Nanobody mutations against a Paenibacillus LexA-type protein

The target is a Paenibacillus protein containing a LexA repressor DNA-binding domain. The site is a mostly helical surface with an adjoining loop, where charged side chains lie beside a hydrophobic patch.

Target sequence: MTTKSIADKPLSRRQQEVYDFIADFIDSKGYGPSIREIADAFMFESPSSAFSHVDMLIRKGYLNHKAGGVRTLSLTDKSGRRIAMVSQAGVMEWIAQQSNQHAKDAAVYALLTDLQDGIQTGRIC

Starting nanobody, 115 residues: QLQLVESGGGLVQAGGSMRLSCAASRNVEHYTMGWHRQAPGKQRELVAKIQSDYTKYADSVKGRFTISRDNTKNTVYLQMNSLKVEDTAVYYCAAGKYAFNLPYWGQGTQVTVSS

Predicted complex (target, then binder):
């Protein structure tokens, strides 16, 4: 039997609690909590304690983190908690960007326009 | 949901000691538990809170009061030593999942410190 990766190890009770806080925060606020907010929620004495819990959740595949940004924690699909929703405005903006980038490819442009129409008319929901 | 019942309050002379208890209706091992107090004409203030092994105290009680818990009894305690007249207040037990928001409250117990 091979050694299991850290991503295969289950969450401890405490790690699950920290994950649930982060998930609930994102669900209610639309963005991830700061390390200080996590420390405050659990009365951790230092930011390094909160960071260690977050780092373990990232290593176990429950969270993503973008380096260099503030409030960049997001959920992955691993727990099933990640909301499988996108904003219609965000999708339409991305489609417009792709249409501009591929304006000379008639097949790509037609597909993007059809997708845009389907979202806008509710044919795609 | 979660119910909290305070006990142990009463009249005590200045310099004395008293222990408050707060019994929870279910397991609260992973909750933040706290004590708040409200003196007549004043705003309610945090006295102490505990989550896991971490504690926090108001400056006015640090060194005199100790918060503790017994998870086998679903009970949190406030040991109050070296009591002063200004400690006179209604003491409330509070609980919540996270330390910044304690939505569950008991009815309170009166503590009166006489000179």
């Amino acid at each position: 039997m091979t050694t299991k990766s850290i991503a295969d190890k289950p969450l401890s009770r405490r790690q699950q609690e920290v994950y649930d806080f982060i998930a609930d925060f994102i669900d209610s606020k639309g963005y991830g909590p700061s390390i200080r907010e996590i420390a405050d929620a659990f009365m951790f004495e230092s930011p390094s304690s909160a960071f260690s819990h977050v780092d373990m959740l990232i290593r176990k595949g429950y969270l993503n983190h973008k380096a260099g940004g503030v409030r960049t924690l997001s959920l992955t699909d691993k727990s099933g908690r990640r909301i499988a929703m996108v904003s219609q405005a965000g999708v339409m903006e991305w489609i417009a960007q792709q249409s501009n980038q591929h304006a000379k490819d008639a097949a790509v442009y037609a597909l993007l326009t059809d997708l845009q129409d389907g979202i806008q008319t509710g044919r795609i929901c | 949901q979660l119910q909290l019942v305070e006990s142990g309050g009463g009249l005590v002379q200045a310099g004395g000691s008293m222990r408050l208890s707060c019994a929870a209706s279910r397991n609260v091992e992973h909750y933040t538990m706290g004590w708040h107090r409200q003196a007549p004409g004043k705003q309610r203030e945090l006295v102490a809170k505990i989550q896991s092994d971490y504690t926090k105290y108001a400056d006015s009680v640090k060194g005199r009061f100790t918060i503790s818990r017994d998870n086998t009894k679903n009970t949190v305690y406030l040991q109050m030593n070296s009591l002063k007249v200004e400690d006179t207040a209604v003491y409330y037990c509070a609980a919540g999942k996270y330390a910044f928001n304690l939505p569950y409250w008991g009815q309170g117990t009166q503590v009166t410190v006489s000179s």

The target's helices supply R13, R14, E17, D20, F21, D24, D40, A41 and F42, and the loop adds M43 and F44. Numbering runs sequentially along each chain, with no antibody scheme applied. All structures and changes in binding described here are computed, and none has been measured. Each trial mutates the best nanobody so far, called the incumbent, within its binding loops, CDR1 to CDR3.

1. Do I to G at position 50 and F to T at position 100 strengthen or weaken the complex? Prediction: they strengthen it, and the pair is carried forward. In CDR2, I50 only grazes target M43, and glycine makes no lasting contact. In CDR3, F100 rests against target F21 and A41, whereas the smaller, polar threonine sits against D40 and A41. Elsewhere, binder D53 gains a salt bridge to target R14 and binder A99 meets target A41, while binder H30 and K49 lose target E17 and M43, respectively. Neither mutation can take the credit alone.

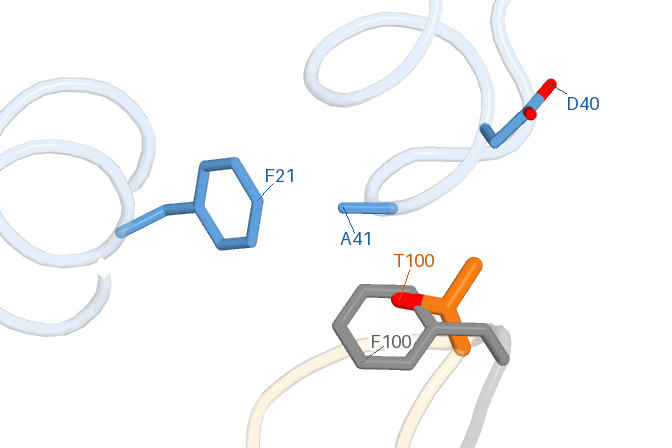
F to T at position 100 beside target F21, D40 and A41, with the old side chain gray, the new one orange and target residues blue. Throughout, dashed lines are the polar contacts of just the one model drawn; only those that persist from model to model count as bonds in the text.

2. Is Y to K at position 98 harmful or helpful to the complex? Prediction: very harmful. In CDR3, Y98 lies against target F21 and F42 and hydrogen bonds to D24 and the backbone of F21. The lysine variant has no reliable binding pose. Lysine could in principle pair with an aspartate, but it probably cannot replace a ring nestled against two phenylalanines.

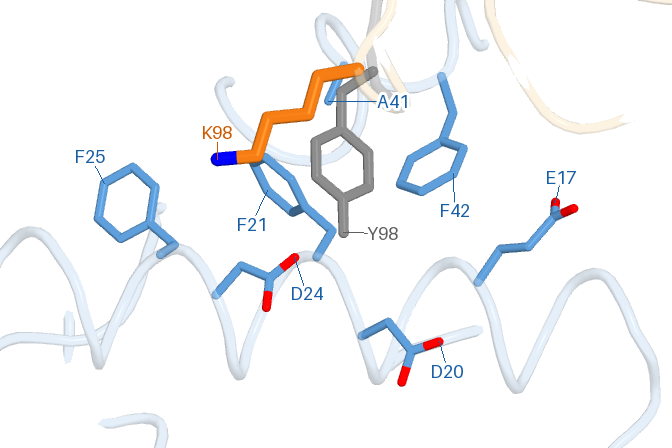
Y to K at position 98, overlaid on the incumbent's pose, near target F21, D24 and F42.

3. Is H to G at position 30 an improvement over the incumbent? Prediction: no, it's a step backward. H30, in CDR1, leans on target R13 and hydrogen bonds to it. Glycine has no side chain to do either job, which may explain the loss, although the variant's placement is uncertain.

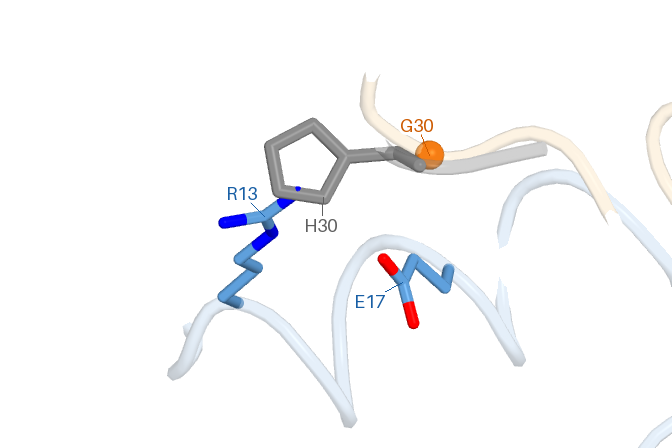
H to G at position 30, with target R13 and E17.

4. Does T to P at position 100 strengthen or weaken the complex? Prediction: it weakens it greatly. Binder T100 touches target D40 and A41, and no dependable pose emerges with proline. Proline restricts the backbone and lacks an amide hydrogen, so it may disturb the neighbouring backbone hydrogen bond between binder A99 and target A41.

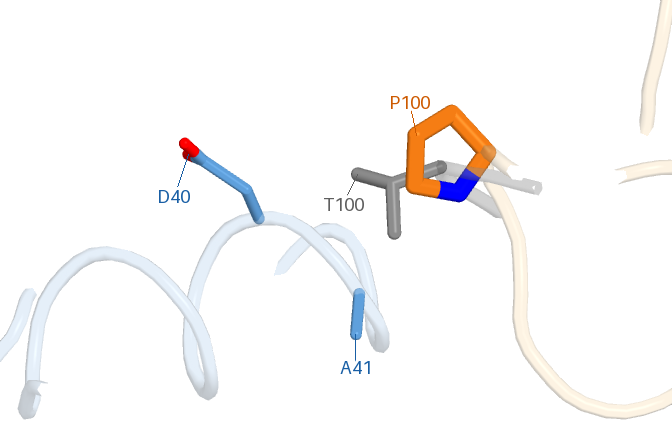
T to P at position 100, overlaid on the incumbent's pose, beside target D40 and A41.

5. Are Y to M at position 54 and Y to H at position 98 harmful or helpful? Prediction: very harmful. Y54, in CDR2, contacts target M43, while binder Y98 spans target F21, F42 and D24. The new contacts are unresolved. Histidine may be too short to cover that span, but the methionine could also contribute.

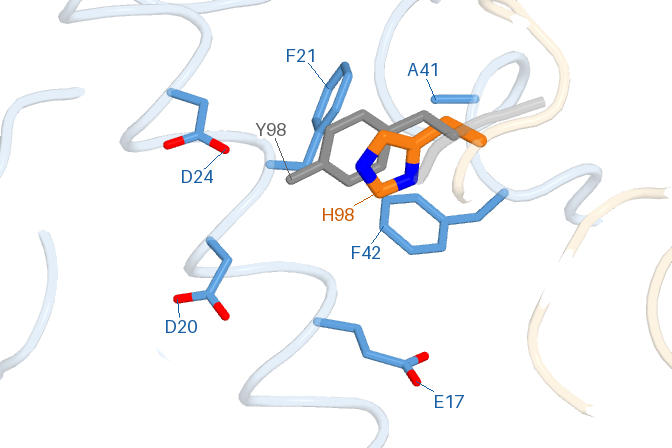
Y to H at position 98, near target F21, D24 and F42.

6. Does Y to V at position 98 improve on the incumbent? Prediction: no, it's a large step backward. The variant cannot be placed with confidence. Valine is hydrophobic, but it has neither the ring that meets target F21 and F42 nor a hydroxyl for hydrogen bonding. Hydrophobicity alone appears insufficient here.

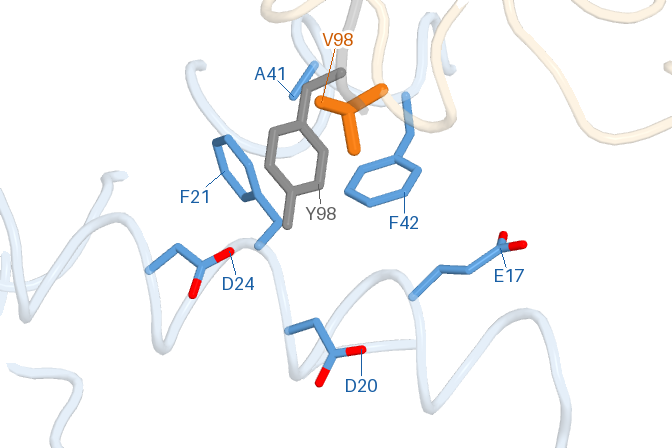
Y to V at position 98, near target F21, D24 and F42.

7. Do D to Y at position 53 and Y to R at position 98 strengthen or weaken the complex? Prediction: they weaken it sharply. The pair removes both the CDR2 salt bridge to target R14 and the ring against target F21 and F42, leaving no trustworthy pose. The earlier single mutations suggest that losing binder Y98 could be enough, so the effect at position 53 remains unknown.

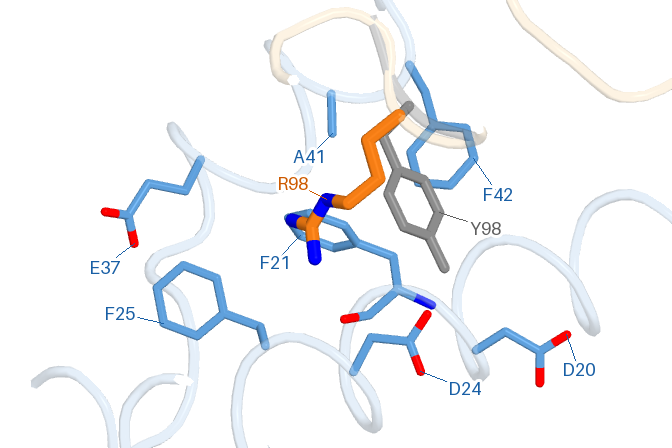
Y to R at position 98, overlaid on the incumbent's pose, near target F21, D24 and F42.

8. Is A to H at position 99 harmful or helpful? Prediction: very harmful. A99, in CDR3, tucks against target A41 and M43, and its backbone hydrogen bonds to that of A41. Such a close approach probably leaves little room for a histidine ring, though there is no reliable pose to confirm a clash.

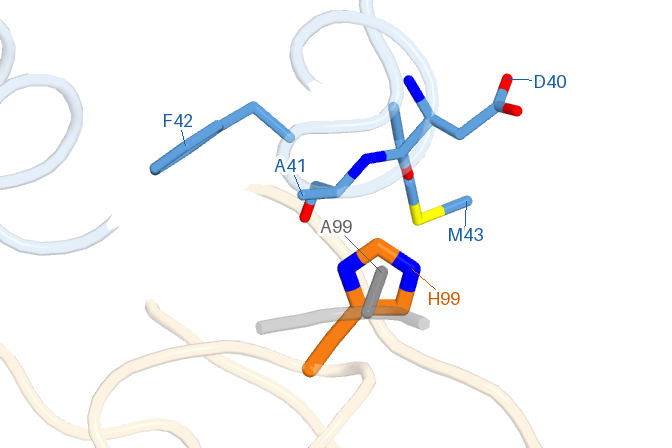
A to H at position 99, with target D40, A41, F42 and M43.

9. Is T to D at position 100 an improvement for binding? Prediction: no, it's a major setback. The mutation puts a negative charge where threonine touches target D40 and A41. Repulsion between the two aspartates is a plausible cause, though the new arrangement is uncertain.

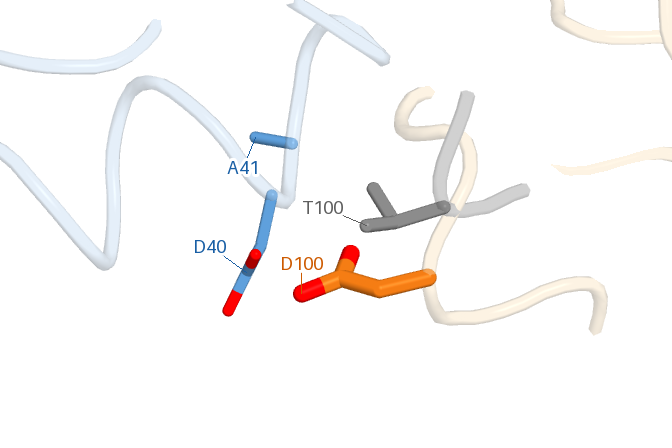
T to D at position 100, beside target D40 and A41.

10. Does T to L at position 100 strengthen or weaken the complex? Prediction: it weakens it greatly. Leucine replaces a compact, hydroxyl-bearing side chain at target D40 and A41, and the variant finds no convincing pose. A larger, purely hydrophobic group may be a poor neighbour for the target's charged aspartate.

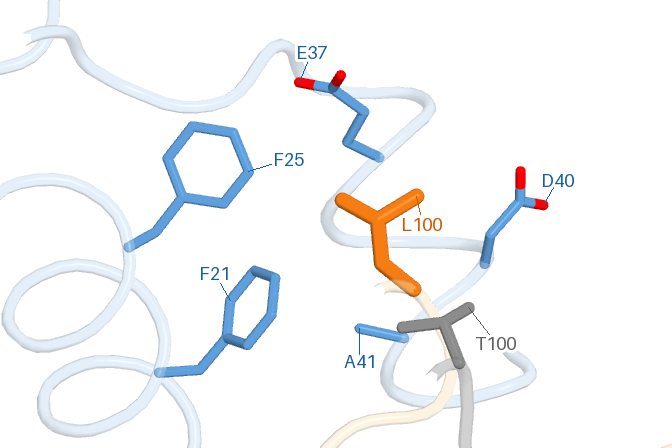
T to L at position 100, near target F21, D40 and A41.

11. Is T to S at position 100 harmful or helpful? Prediction: neither; it's roughly neutral, and the incumbent keeps threonine. Serine holds the contact with target D40 but gives up A41. Binder A99 also stops packing against target A41, while binder Y98 starts to. The small size and hydroxyl shared by serine and threonine seem to matter more than threonine's methyl group.

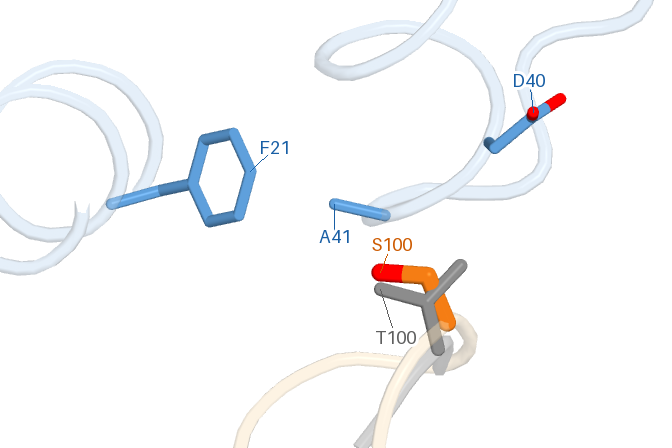
T to S at position 100, with target F21, D40 and A41.

12. Is T to M at position 100 an improvement over the incumbent? Prediction: no, it's much worse. No clear pose shows what replaces threonine's contacts with target D40 and A41. Flexible methionine fares like leucine, again suggesting a preference for a small, neutral, polar residue. Bulk is not the whole explanation, since the starting design is modelled in place with phenylalanine here.

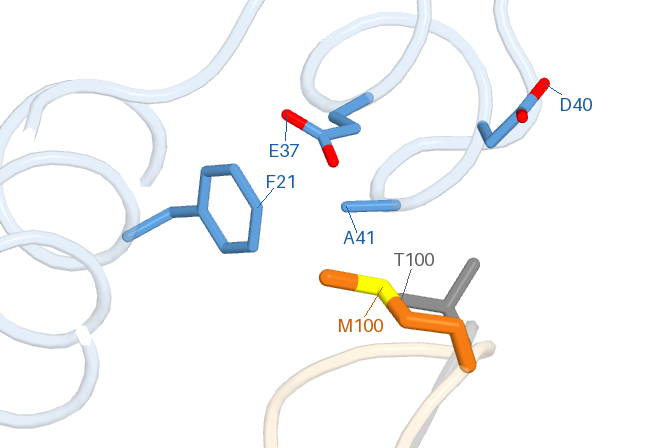
T to M at position 100, overlaid on the incumbent's pose, near target D40 and A41.

13. Do K to R at position 56 and K to G at position 97 strengthen or weaken the complex? Prediction: they weaken it severely. K56, in CDR2, touches target M43, and K97, in CDR3, forms a salt bridge with target D24. The variant's contacts cannot be assigned. Arginine keeps the charge at 56, whereas glycine removes it at 97 and may loosen the loop, but their effects cannot be separated.

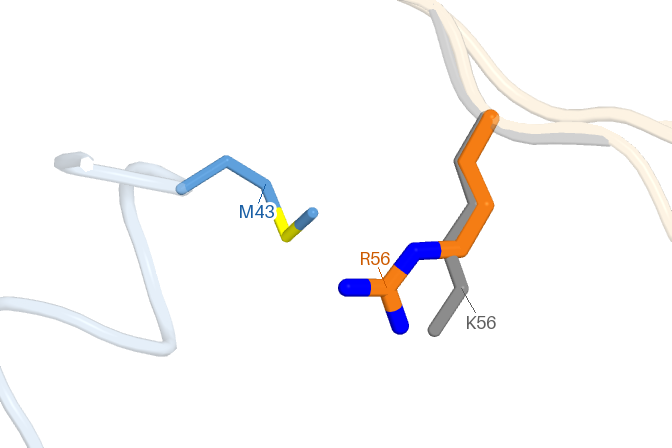
K to R at position 56, overlaid on the incumbent's pose, beside target M43.

14. Are E to D at position 29 and H to G at position 30 harmful or helpful? Prediction: harmful. In CDR1, E29 has no persistent target contact, while H30 holds target R13. The resulting pose is uncertain. Glycine at 30 is already a setback alone, and shortening the neighbouring acid brings no evident rescue.

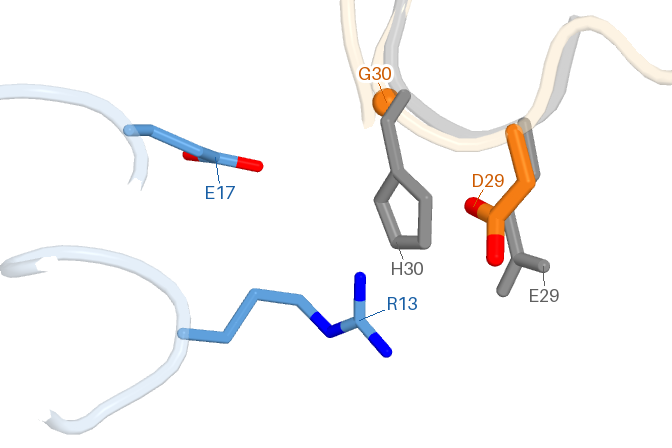
E to D at position 29 and H to G at position 30, overlaid on the incumbent's pose, with target R13 and E17.

15. Is Y to H at position 54 an improvement over the incumbent? Prediction: yes, and this variant becomes the incumbent. Both rings rest on target M43, so that contact does not explain the gain. Nearby, binder K49 regains target M43, and binder Q51 picks up a hydrogen bond to target R14 and packing against F42, while binder D53 loses its salt bridge. The smaller ring may let CDR2 settle more favorably.

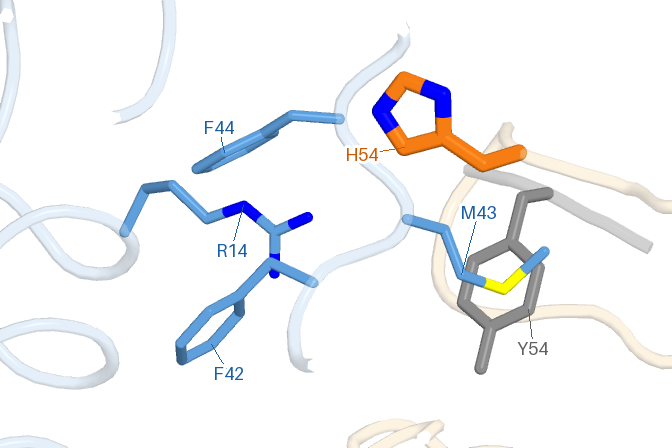
Y to H at position 54, with target R14, F42, M43 and F44.

16. Do H to F at position 54 and Y to F at position 98 strengthen or weaken the complex? Prediction: they weaken it greatly. Both positions stay aromatic, yet no reliable pose results. Phenylalanine at 98 lacks the hydroxyl to bond with target D24 and the F21 backbone, and at 54 it replaces a polar ring beside target M43. Lost hydrogen bonding is a likely cause, but neither mutation is tested alone.

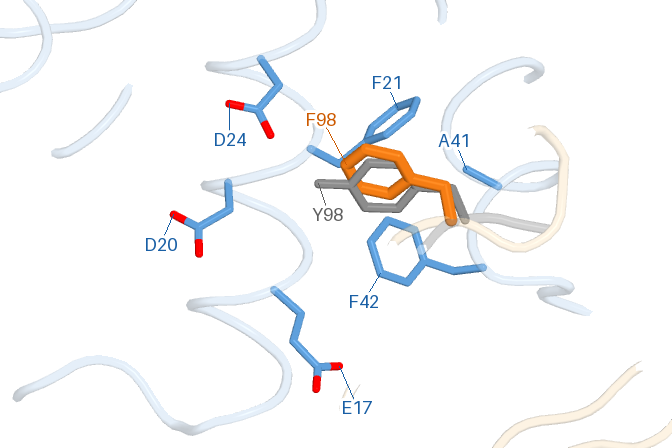
Y to F at position 98, near target F21, D24 and F42.

17. Are Q to R at position 51 and T to F at position 100 harmful or helpful? Prediction: very harmful. Q51, in CDR2, hydrogen bonds to target R14 and the A41 backbone and lies against F42, while binder T100 touches target D40. The variant's placement is unclear. Arginine may repel target R14, and phenylalanine restores bulk at 100, so either or both could be responsible.

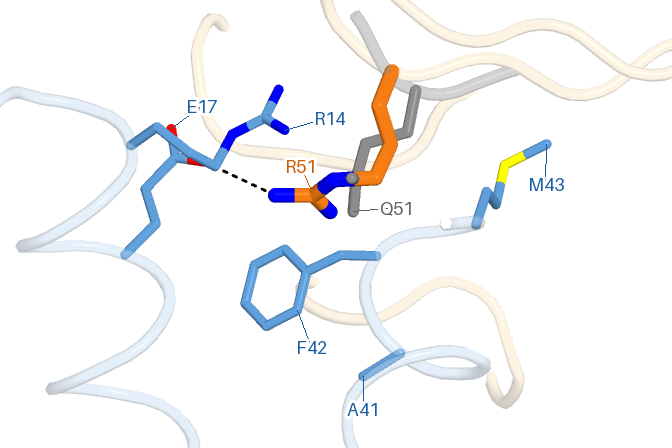
Q to R at position 51, near target R14, A41 and F42.

18. Does S to Y at position 52 improve on the incumbent? Prediction: yes, it's an improvement, and the tyrosine is kept. S52, in CDR2, only brushes target R14. Tyrosine lies against both R14 and E17 of the target and hydrogen bonds to E17. Its longer reach probably lets the ring cover these side chains while the hydroxyl finds a polar partner.

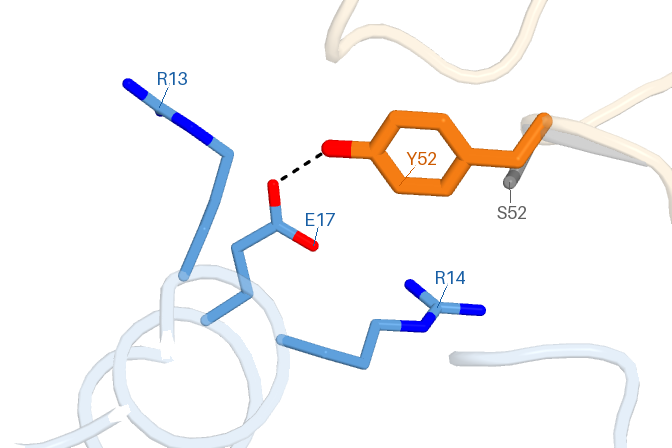
S to Y at position 52, with target R13, R14 and E17.

19. Do H to G at position 30 and A to G at position 99 strengthen or weaken the complex? Prediction: they weaken it sharply. The binder loses the ring that holds target R13 and the methyl against target A41 and M43, and no dependable pose remains. The drop exceeds that for glycine at 30 alone, hinting that binder A99 matters too, although that trial uses an earlier incumbent.

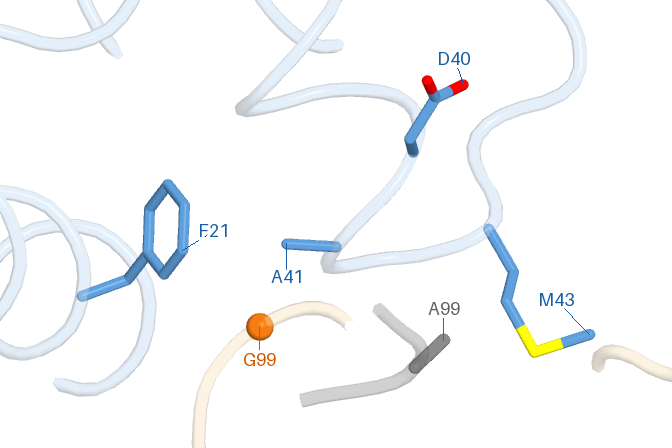
A to G at position 99, overlaid on the incumbent's pose, near target A41 and M43.

The best design overall comes from trial 18. It carries I to G at position 50, S to Y at position 52, Y to H at position 54 and F to T at position 100. Its predicted binding is far better than the start's, and its interface is modelled with confidence.

Final sequence: QLQLVESGGGLVQAGGSMRLSCAASRNVEHYTMGWHRQAPGKQRELVAKGQYDHTKYADSVKGRFTISRDNTKNTVYLQMNSLKVEDTAVYYCAAGKYATNLPYWGQGTQVTVSS

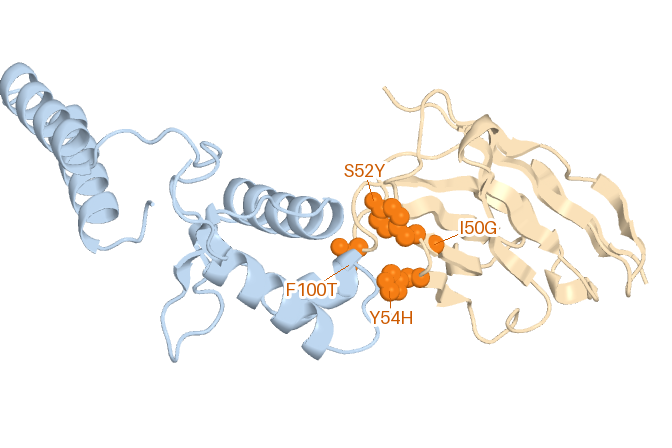
The final complex, with the target pale blue, the binder pale orange and side chains that differ from the start as orange spheres.

So what does this target want from a binder? In CDR3, the predictions favor a tyrosine followed by two small residues. Binder Y98 sets a ring against target F21, A41 and F42 and hydrogen bonds to D24 and the F21 backbone. Binder A99 allows a close backbone pairing with target A41. Position 100, beside target D40, does best with threonine or serine.

Around that core, the predictions favor side chains that both pack and hydrogen bond. Binder H30 serves target R13, binder Q51 links target R14, A41 and F42, and binder Y52 covers target R14 and E17. Binder H54 joins K49 against target M43 and, in the final model, also bonds to that methionine's backbone. Binder Q51 and G50 are never tested in isolation and K49 is never mutated, so their individual importance is less certain.

The predictions argue against replacing binder Y98, putting a bulky ring at 99, stripping the side chain from 30, or placing proline, aspartate, leucine or methionine at 100.